The target is a protein containing DUF1805, or possibly one domain of it.

Target sequence: MIEKKINFKNGVVTGYEIELPKTKLILARADKGFVMCGFLNILAADKFGEAACVVKGVSTIEDLLSGKIVEVSKSAEDLGVKTEMTGMAALEKFM

Starting binder, a 77-residue minibinder: MEPFFNLSDEEEEEIYSEILFLIIQMLLRGDRKGDVEEVERGLEEVDELMKRIENPEELKEVLKSIFKFLVVKKFNS

Folding the sequences together gives this model.
Amino acid sequence: MIEKKINFKNGVVTGYEIELPKTKLILARADKGFVMCGFLNILAADKFGEAACVVKGVSTIEDLLSGKIVEVSKSAEDLGVKTEMTGMAALEKFM
Amino acid sequence: MEPFFNLSDEEEEEIYSEILFLIIQMLLRGDRKGDVEEVERGLEEVDELMKRIENPEELKEVLKSIFKFLVVKKFNS
């Protein structure tokens, strides 16, 4: 399991890479929410009231930050996150 | 005790996704607080849901990885 702390202009983001037998889970969080890879289900985020959003086609934490958001939970939308934003832009909203 | 399998493949996938999301929430809360006990307190709920799916081994590996990570971090803090 890899943890990486990343300094943003308005706070610190923590990224995780979790190696599984058949896949790798990739996510990055700030204080109020997180960006996740497409292996994680946005409907579950909505069920649990989490501010989350999805970037697809990622292999690293860096890919998550530069990639485009394709799905947004209701709580993330309330924080100003929209599809077509980058993962980095969403994490700035989740500070 | 033998697991009880009453679910379609689609229903099992939904439960799998919910368990995985709960495990990730445990990571995010445990890491923020640095408190392994909060992760342990949530395990009963996750464990009950795992009994409802046929093949929970991958989810158990995720959970084990998260516990090892949080324990190591606590001892290094």

Every structure and binding outcome described here is a prediction, with no laboratory measurement behind it.

The first variant combines the binder swaps L22A and D31M, and it is predicted to destabilize the complex severely. In the starting design, L22 on helix 1 rests against target F48, while D31 forms a hydrogen bond with target Y16 and a salt bridge with target R29. Alanine offers less nonpolar surface, and methionine cannot replace the carboxylate's bonds. Either loss could explain why the binder has no reliable placement. The starting design remains the incumbent.

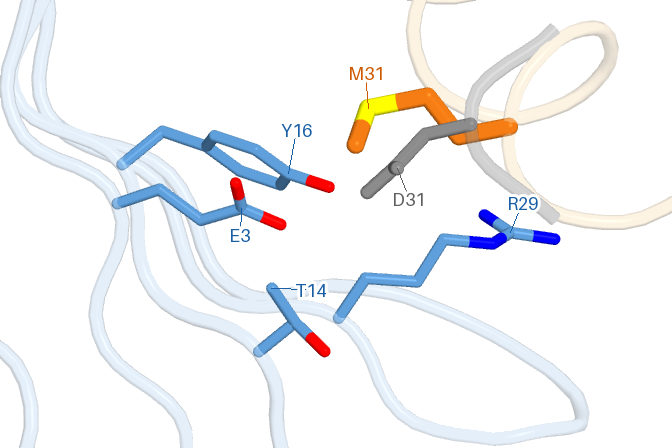
D31M near target E3, T14, Y16 and R29, with the old side chain in gray, the new one in orange and target residues in blue. The close-ups each come from a single predicted structure, whose polar contacts are dashed; the description keeps to bonds found in a majority of the models.

E18D, on helix 1, is predicted to strengthen binding. The glutamate lies against target K47 and forms a salt bridge with it. Aspartate, one methylene shorter, keeps both interactions and also touches target F48. Binder E14 now pairs with K47 too, although binder D31 loses its bridge to target R29. The shorter acid may let the helix sit more snugly here. This variant becomes the incumbent.

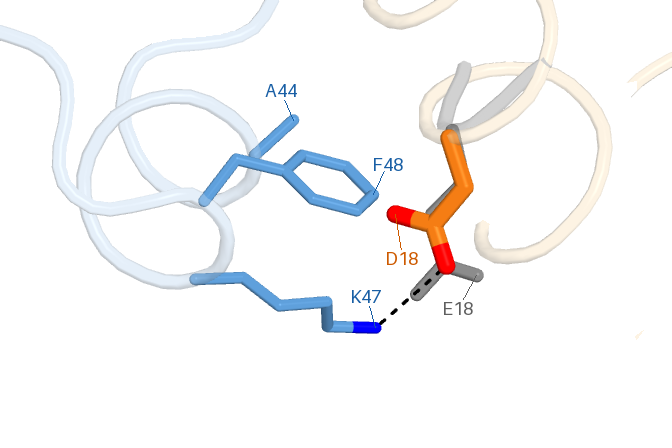
E18D beside target A44, K47 and F48.

With L22E and F69I together, the modelled interaction gets much weaker. No dependable pose emerges, so only the old contacts offer clues. L22E puts a charge where leucine meets the ring of target F48. F69I, on helix 3, removes an aromatic ring that lies across target M1, E3 and Y16. Both changes are plausible causes, and neither is kept.

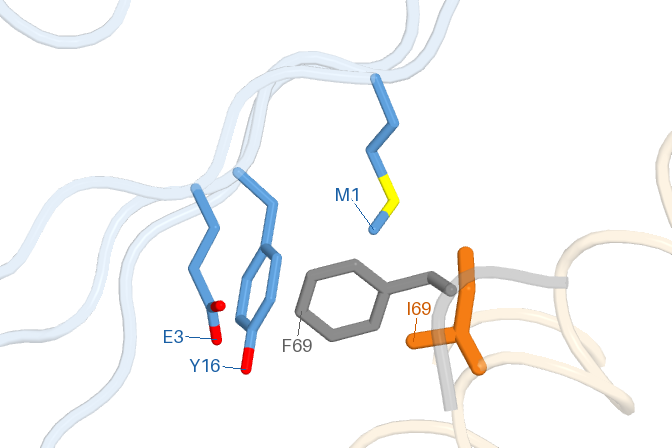
F69I with target M1, E3 and Y16.

The single swap Q25R ranks lower than the incumbent. On helix 1, glutamine hydrogen-bonds to target E50, and arginine turns that link into a salt bridge. Farther along, however, binder L27 loses its packing with target M1 and Y16, and binder D31 no longer rests on Y16. These losses may outweigh the charge pair and the contacts gained elsewhere, so the glutamine stays.

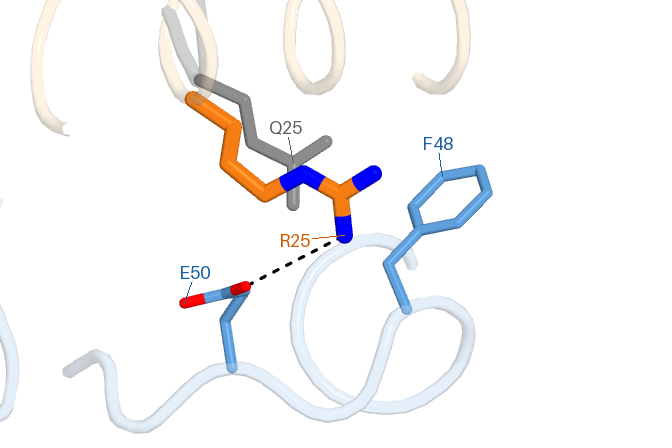
Q25R next to target F48 and E50.

Pairing L22V with S65K is predicted to stabilize the complex. Valine preserves the nonpolar contact with target F48, which binder Q25 now also touches. On helix 3, S65 only grazes target M1 and I18, whereas lysine lays its long chain against I18 and hydrogen-bonds to the backbone of target E19. That added reach is an appealing explanation, but the swaps are not tested separately. Both pass into the new incumbent.

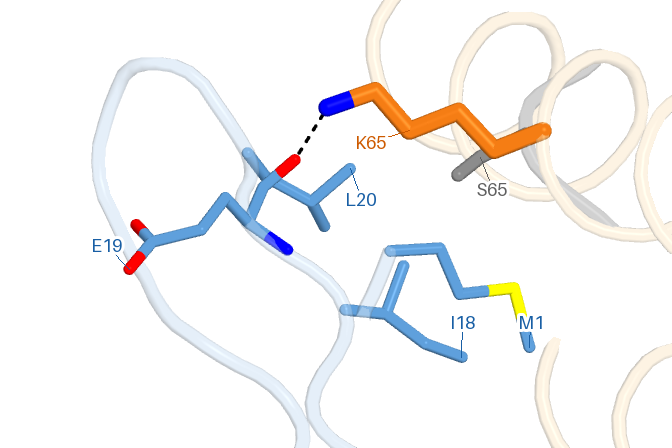
S65K among target M1, I18, E19 and L20.

A variant carrying D18E and F69W ranks far lower, and its position on the target is uncertain. D18E gives up the aspartate that contacts target K47 and F48, while F69W puts a larger ring against target M1, E3 and Y16. Since glutamate at 18 allowed a defined complex in the starting design, crowding by tryptophan is the stronger suspect, though this pair cannot prove it. The incumbent is unchanged.

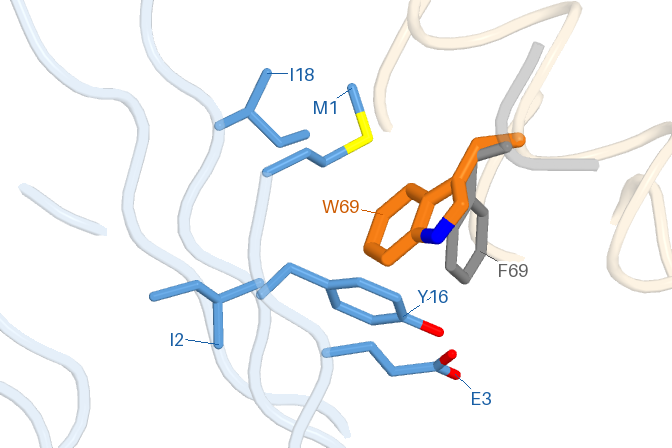
F69W alongside target M1, I2, E3, Y16 and I18.

L28E is predicted to weaken binding sharply. This helix 1 leucine nestles among target Y16, L27, R29 and F34, with a backbone hydrogen bond to R29. A nearby arginine might seem to invite an acid, but the pocket is largely nonpolar, and burying a carboxylate there probably costs too much lost hydration. The variant finds no convincing docked position, and leucine is retained.

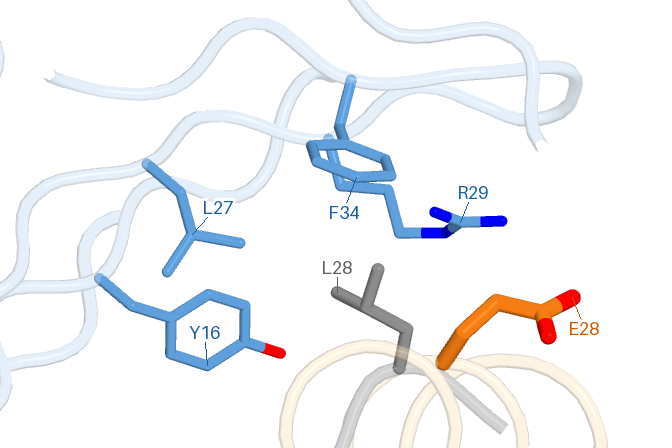
L28E surrounded by target Y16, L27, R29 and F34.

The modelled interaction gets much weaker with I66L, on helix 3. Isoleucine packs against target I18, and leucine, despite having the same size and similar hydrophobicity, leaves the binder without a trustworthy pose. The different branching may upset the fit to the target or between the binder's own helices, but the contacts do not explain so large an effect. The swap is dropped.

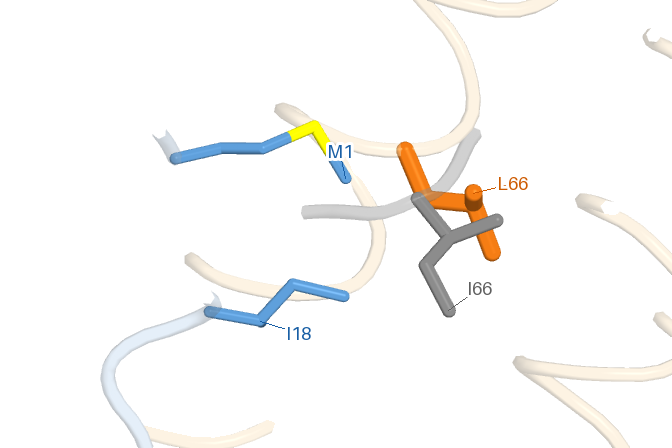
I66L near target M1 and I18.

Together, F21S and K65L are predicted to destabilize the complex greatly. F21, on helix 1, covers a broad patch made of target F34, M36, A44, A45, F48 and E50, which a small polar serine would leave mostly unfilled. Leucine at 65 lacks the amino group that can bond to the backbone of target E19. With no credible bound structure, the two effects cannot be separated, and the incumbent stands.

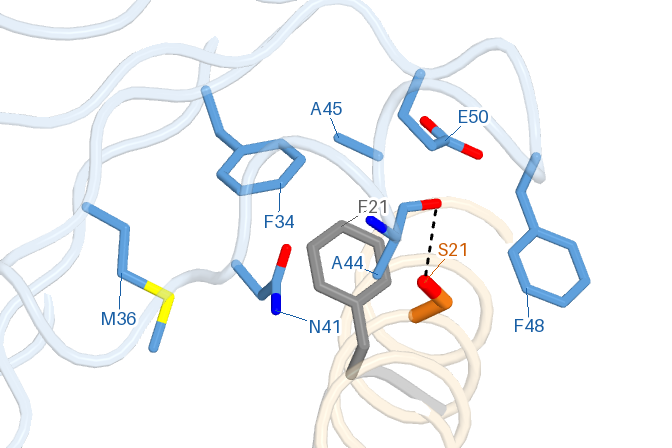
F21S facing target F34, M36, A44, A45, F48 and E50.

When F21I is combined with Q25R, the variant ranks higher. Isoleucine keeps nonpolar contact with target A44, A45 and F48 but gives up F34, M36 and E50. Arginine forms a salt bridge with E50, lies against F48 and hydrogen-bonds to its backbone. Binder R32 also trades a bond to the backbone of target D31 for one to that of V12.

Q25R alone ranked lower on an earlier incumbent, so its value seems to depend on context. The smaller residue at 21, one helical turn away, may make room for it, although L22V and S65K have also arrived since then. Both new swaps are carried forward.

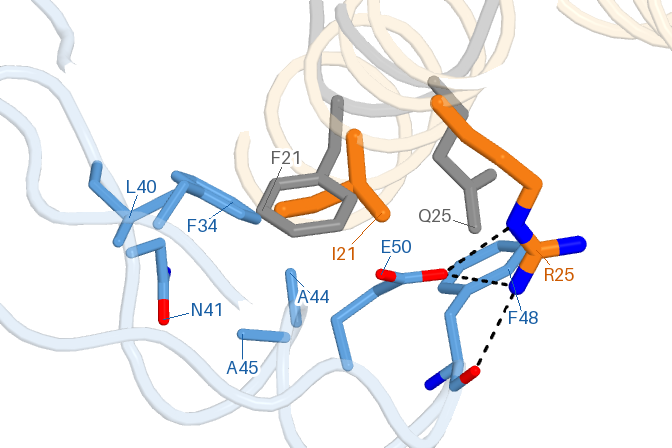
F21I and Q25R with target F34, A44, A45, F48 and E50.

E54P, in a binder loop, is predicted to weaken binding. Neither glutamate nor proline makes lasting contact with the target, and the one new interaction, a salt bridge from binder R32 to target D31, does not account for the decline. Proline restricts the backbone and might alter how the helices are held. The incumbent keeps its glutamate.

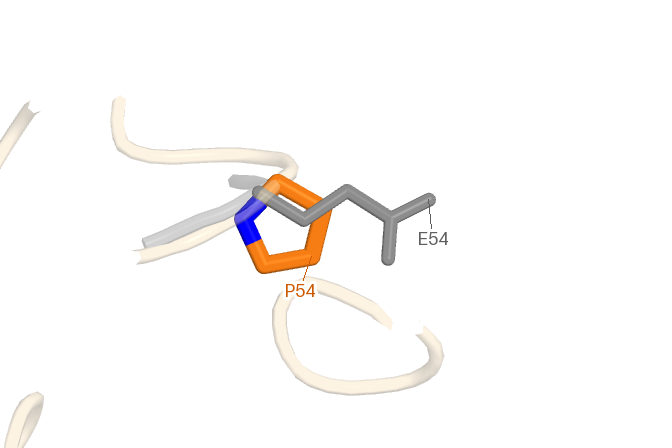
E54P, with no target residue close enough to be drawn.

I15L leaves predicted binding essentially unchanged. This helix 1 position does not consistently touch the target with either side chain, so exchanging similar nonpolar residues presumably matters little. The swap is not adopted.

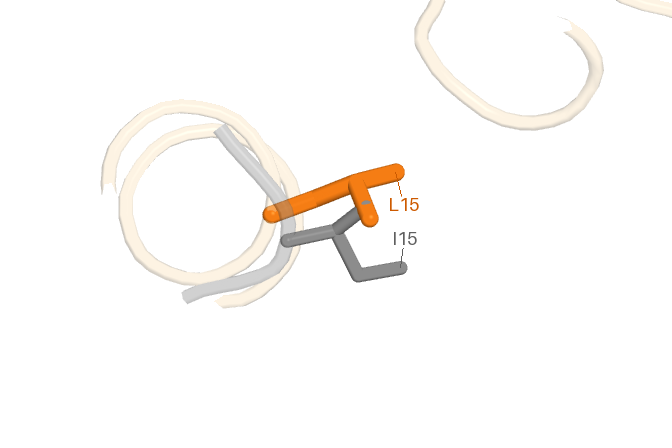
I15L, shown without target residues because none lies near enough.

With V62L on helix 3, the modelled interaction is about as strong as before. Valine contacts target L20 and L25, and the longer leucine reaches I18 as well. Meanwhile, binder K65 loses its packing on target I18 and E19, and binder E58 moves from target L20 to P21 and K22. The extra bulk appears to redistribute contacts without net benefit, and valine stays.

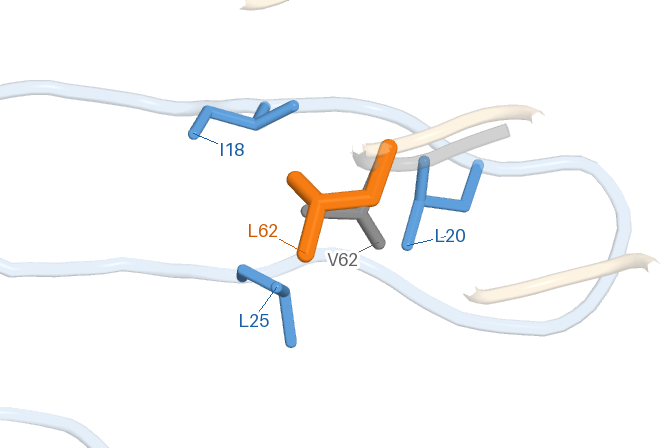
V62L against target I18, L20 and L25.

E58T, also on helix 3, ranks lower. Glutamate rests against target L20, probably through its methylene groups, while the shorter threonine scarcely reaches it. Some packing is gained along helix 1, but backbone hydrogen bonds between binder L28 and target R29, and between binder R32 and target V12, disappear. Side-chain length may therefore matter at 58, and the incumbent holds.

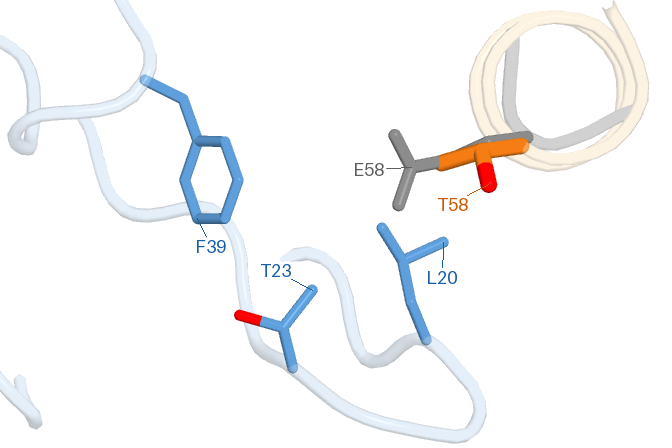
E58T near target L20, T23 and F39.

The modelled interaction gets weaker with E61F. On helix 3, glutamate touches target L20, and phenylalanine extends the contact to P21. New salt bridges form elsewhere, yet binder K65 loses its packing on target E19, and binder L28 and R32 again lose their backbone hydrogen bonds with the target. The ring may gain local contact by nudging the rest of the binder out of place. It is not kept.

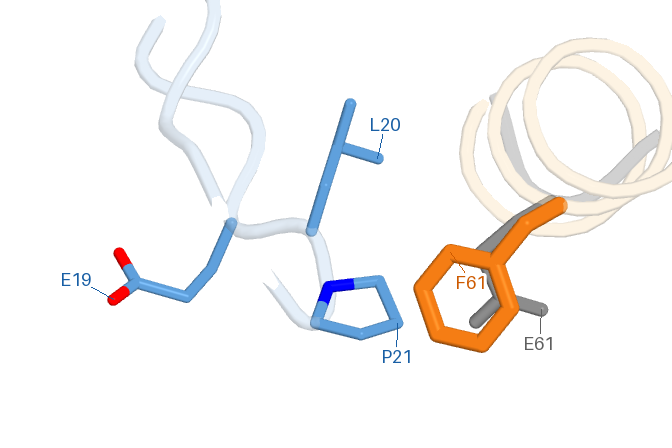
E61F beside target E19, L20 and P21.

F69A is predicted to destabilize the complex markedly. Where phenylalanine spans target M1, E3 and Y16, alanine reaches only M1. The binder shifts, and R25, over on helix 1, loses its links to target F48 and E50. This lone swap suggests that the ring helps position the whole binder, consistent with the poor predictions for the pairs containing F69I and F69W. Phenylalanine remains.

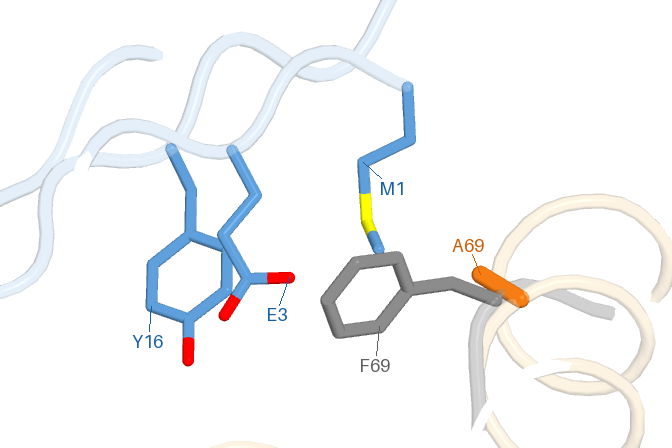
F69A with target M1, E3 and Y16.

Combining R32K and E44R is predicted to weaken binding. On helix 1, R32 hydrogen-bonds to the backbone of target V12 and packs against target R29 and A30, despite sharing R29's charge. Lysine exchanges these contacts for a salt bridge with target D31. Position 44, on helix 2, has no persistent target contact either way. Losing arginine's broad guanidinium group is the more direct explanation, but E44R could act through the binder's fold or overall charge. Neither swap is retained.

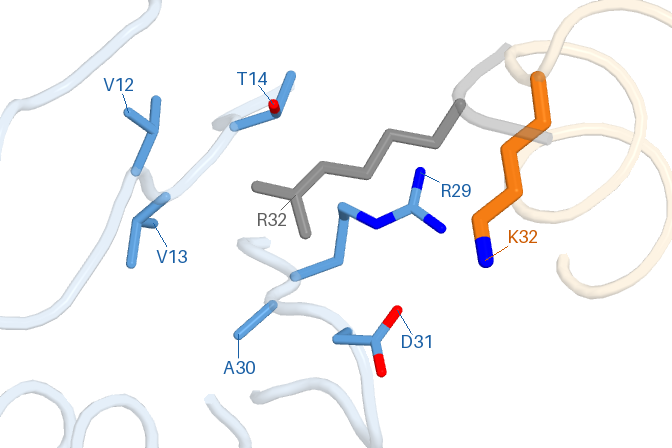
R32K among target V12, V13, T14, R29, A30 and D31.

The best design is thus the incumbent carrying E18D, F21I, L22V, Q25R and S65K. It ranks far higher than the starting design, and its interface is predicted with confidence.

Final binder sequence: MEPFFNLSDEEEEEIYSDILIVIIRMLLRGDRKGDVEEVERGLEEVDELMKRIENPEELKEVLKKIFKFLVVKKFNS

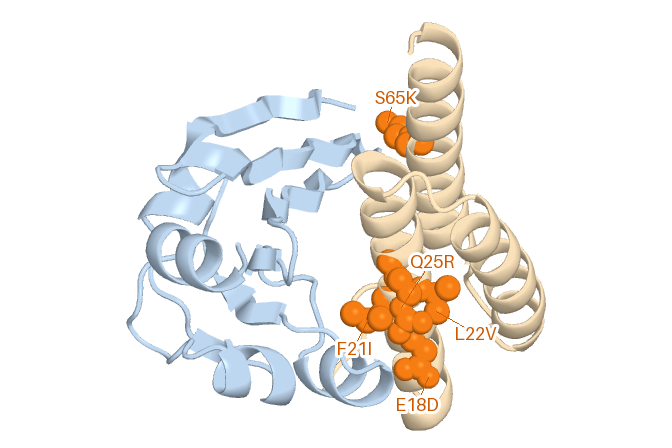
The whole final complex, with the target in pale blue, the binder in pale orange and side chains that differ from the start as orange spheres.

Against this target, the predictions favor an interface carried by binder helices 1 and 3. On helix 1, they favor a short acid at 18 to pair with target K47, and nonpolar side chains at 21 and 22 around target F48. Isoleucine and valine serve there in combination with arginine at 25, which reaches target E50. Farther along, leucine at 28 suits the pocket by target F34, while aspartate at 31 and arginine at 32 supply hydrogen bonds to target Y16 and the V12 backbone.

On helix 3, the predictions favor phenylalanine at 69 across target M1, E3 and Y16, and isoleucine at 66 against target I18. Lysine at 65 reaches the target E19 backbone, while glutamates at 58 and 61 and either valine or leucine at 62 cover target L20.

The clearest things to avoid are an acid at 28, loss of the ring at 69 and even a leucine at 66. Threonine at 58, phenylalanine at 61 and proline at 54 are also disfavored, and small or charged residues at 21 and 22 are suspect, though tried only in paired swaps. In these models, a new salt bridge or wider local contact is worth having only if the rest of the interface stays well seated.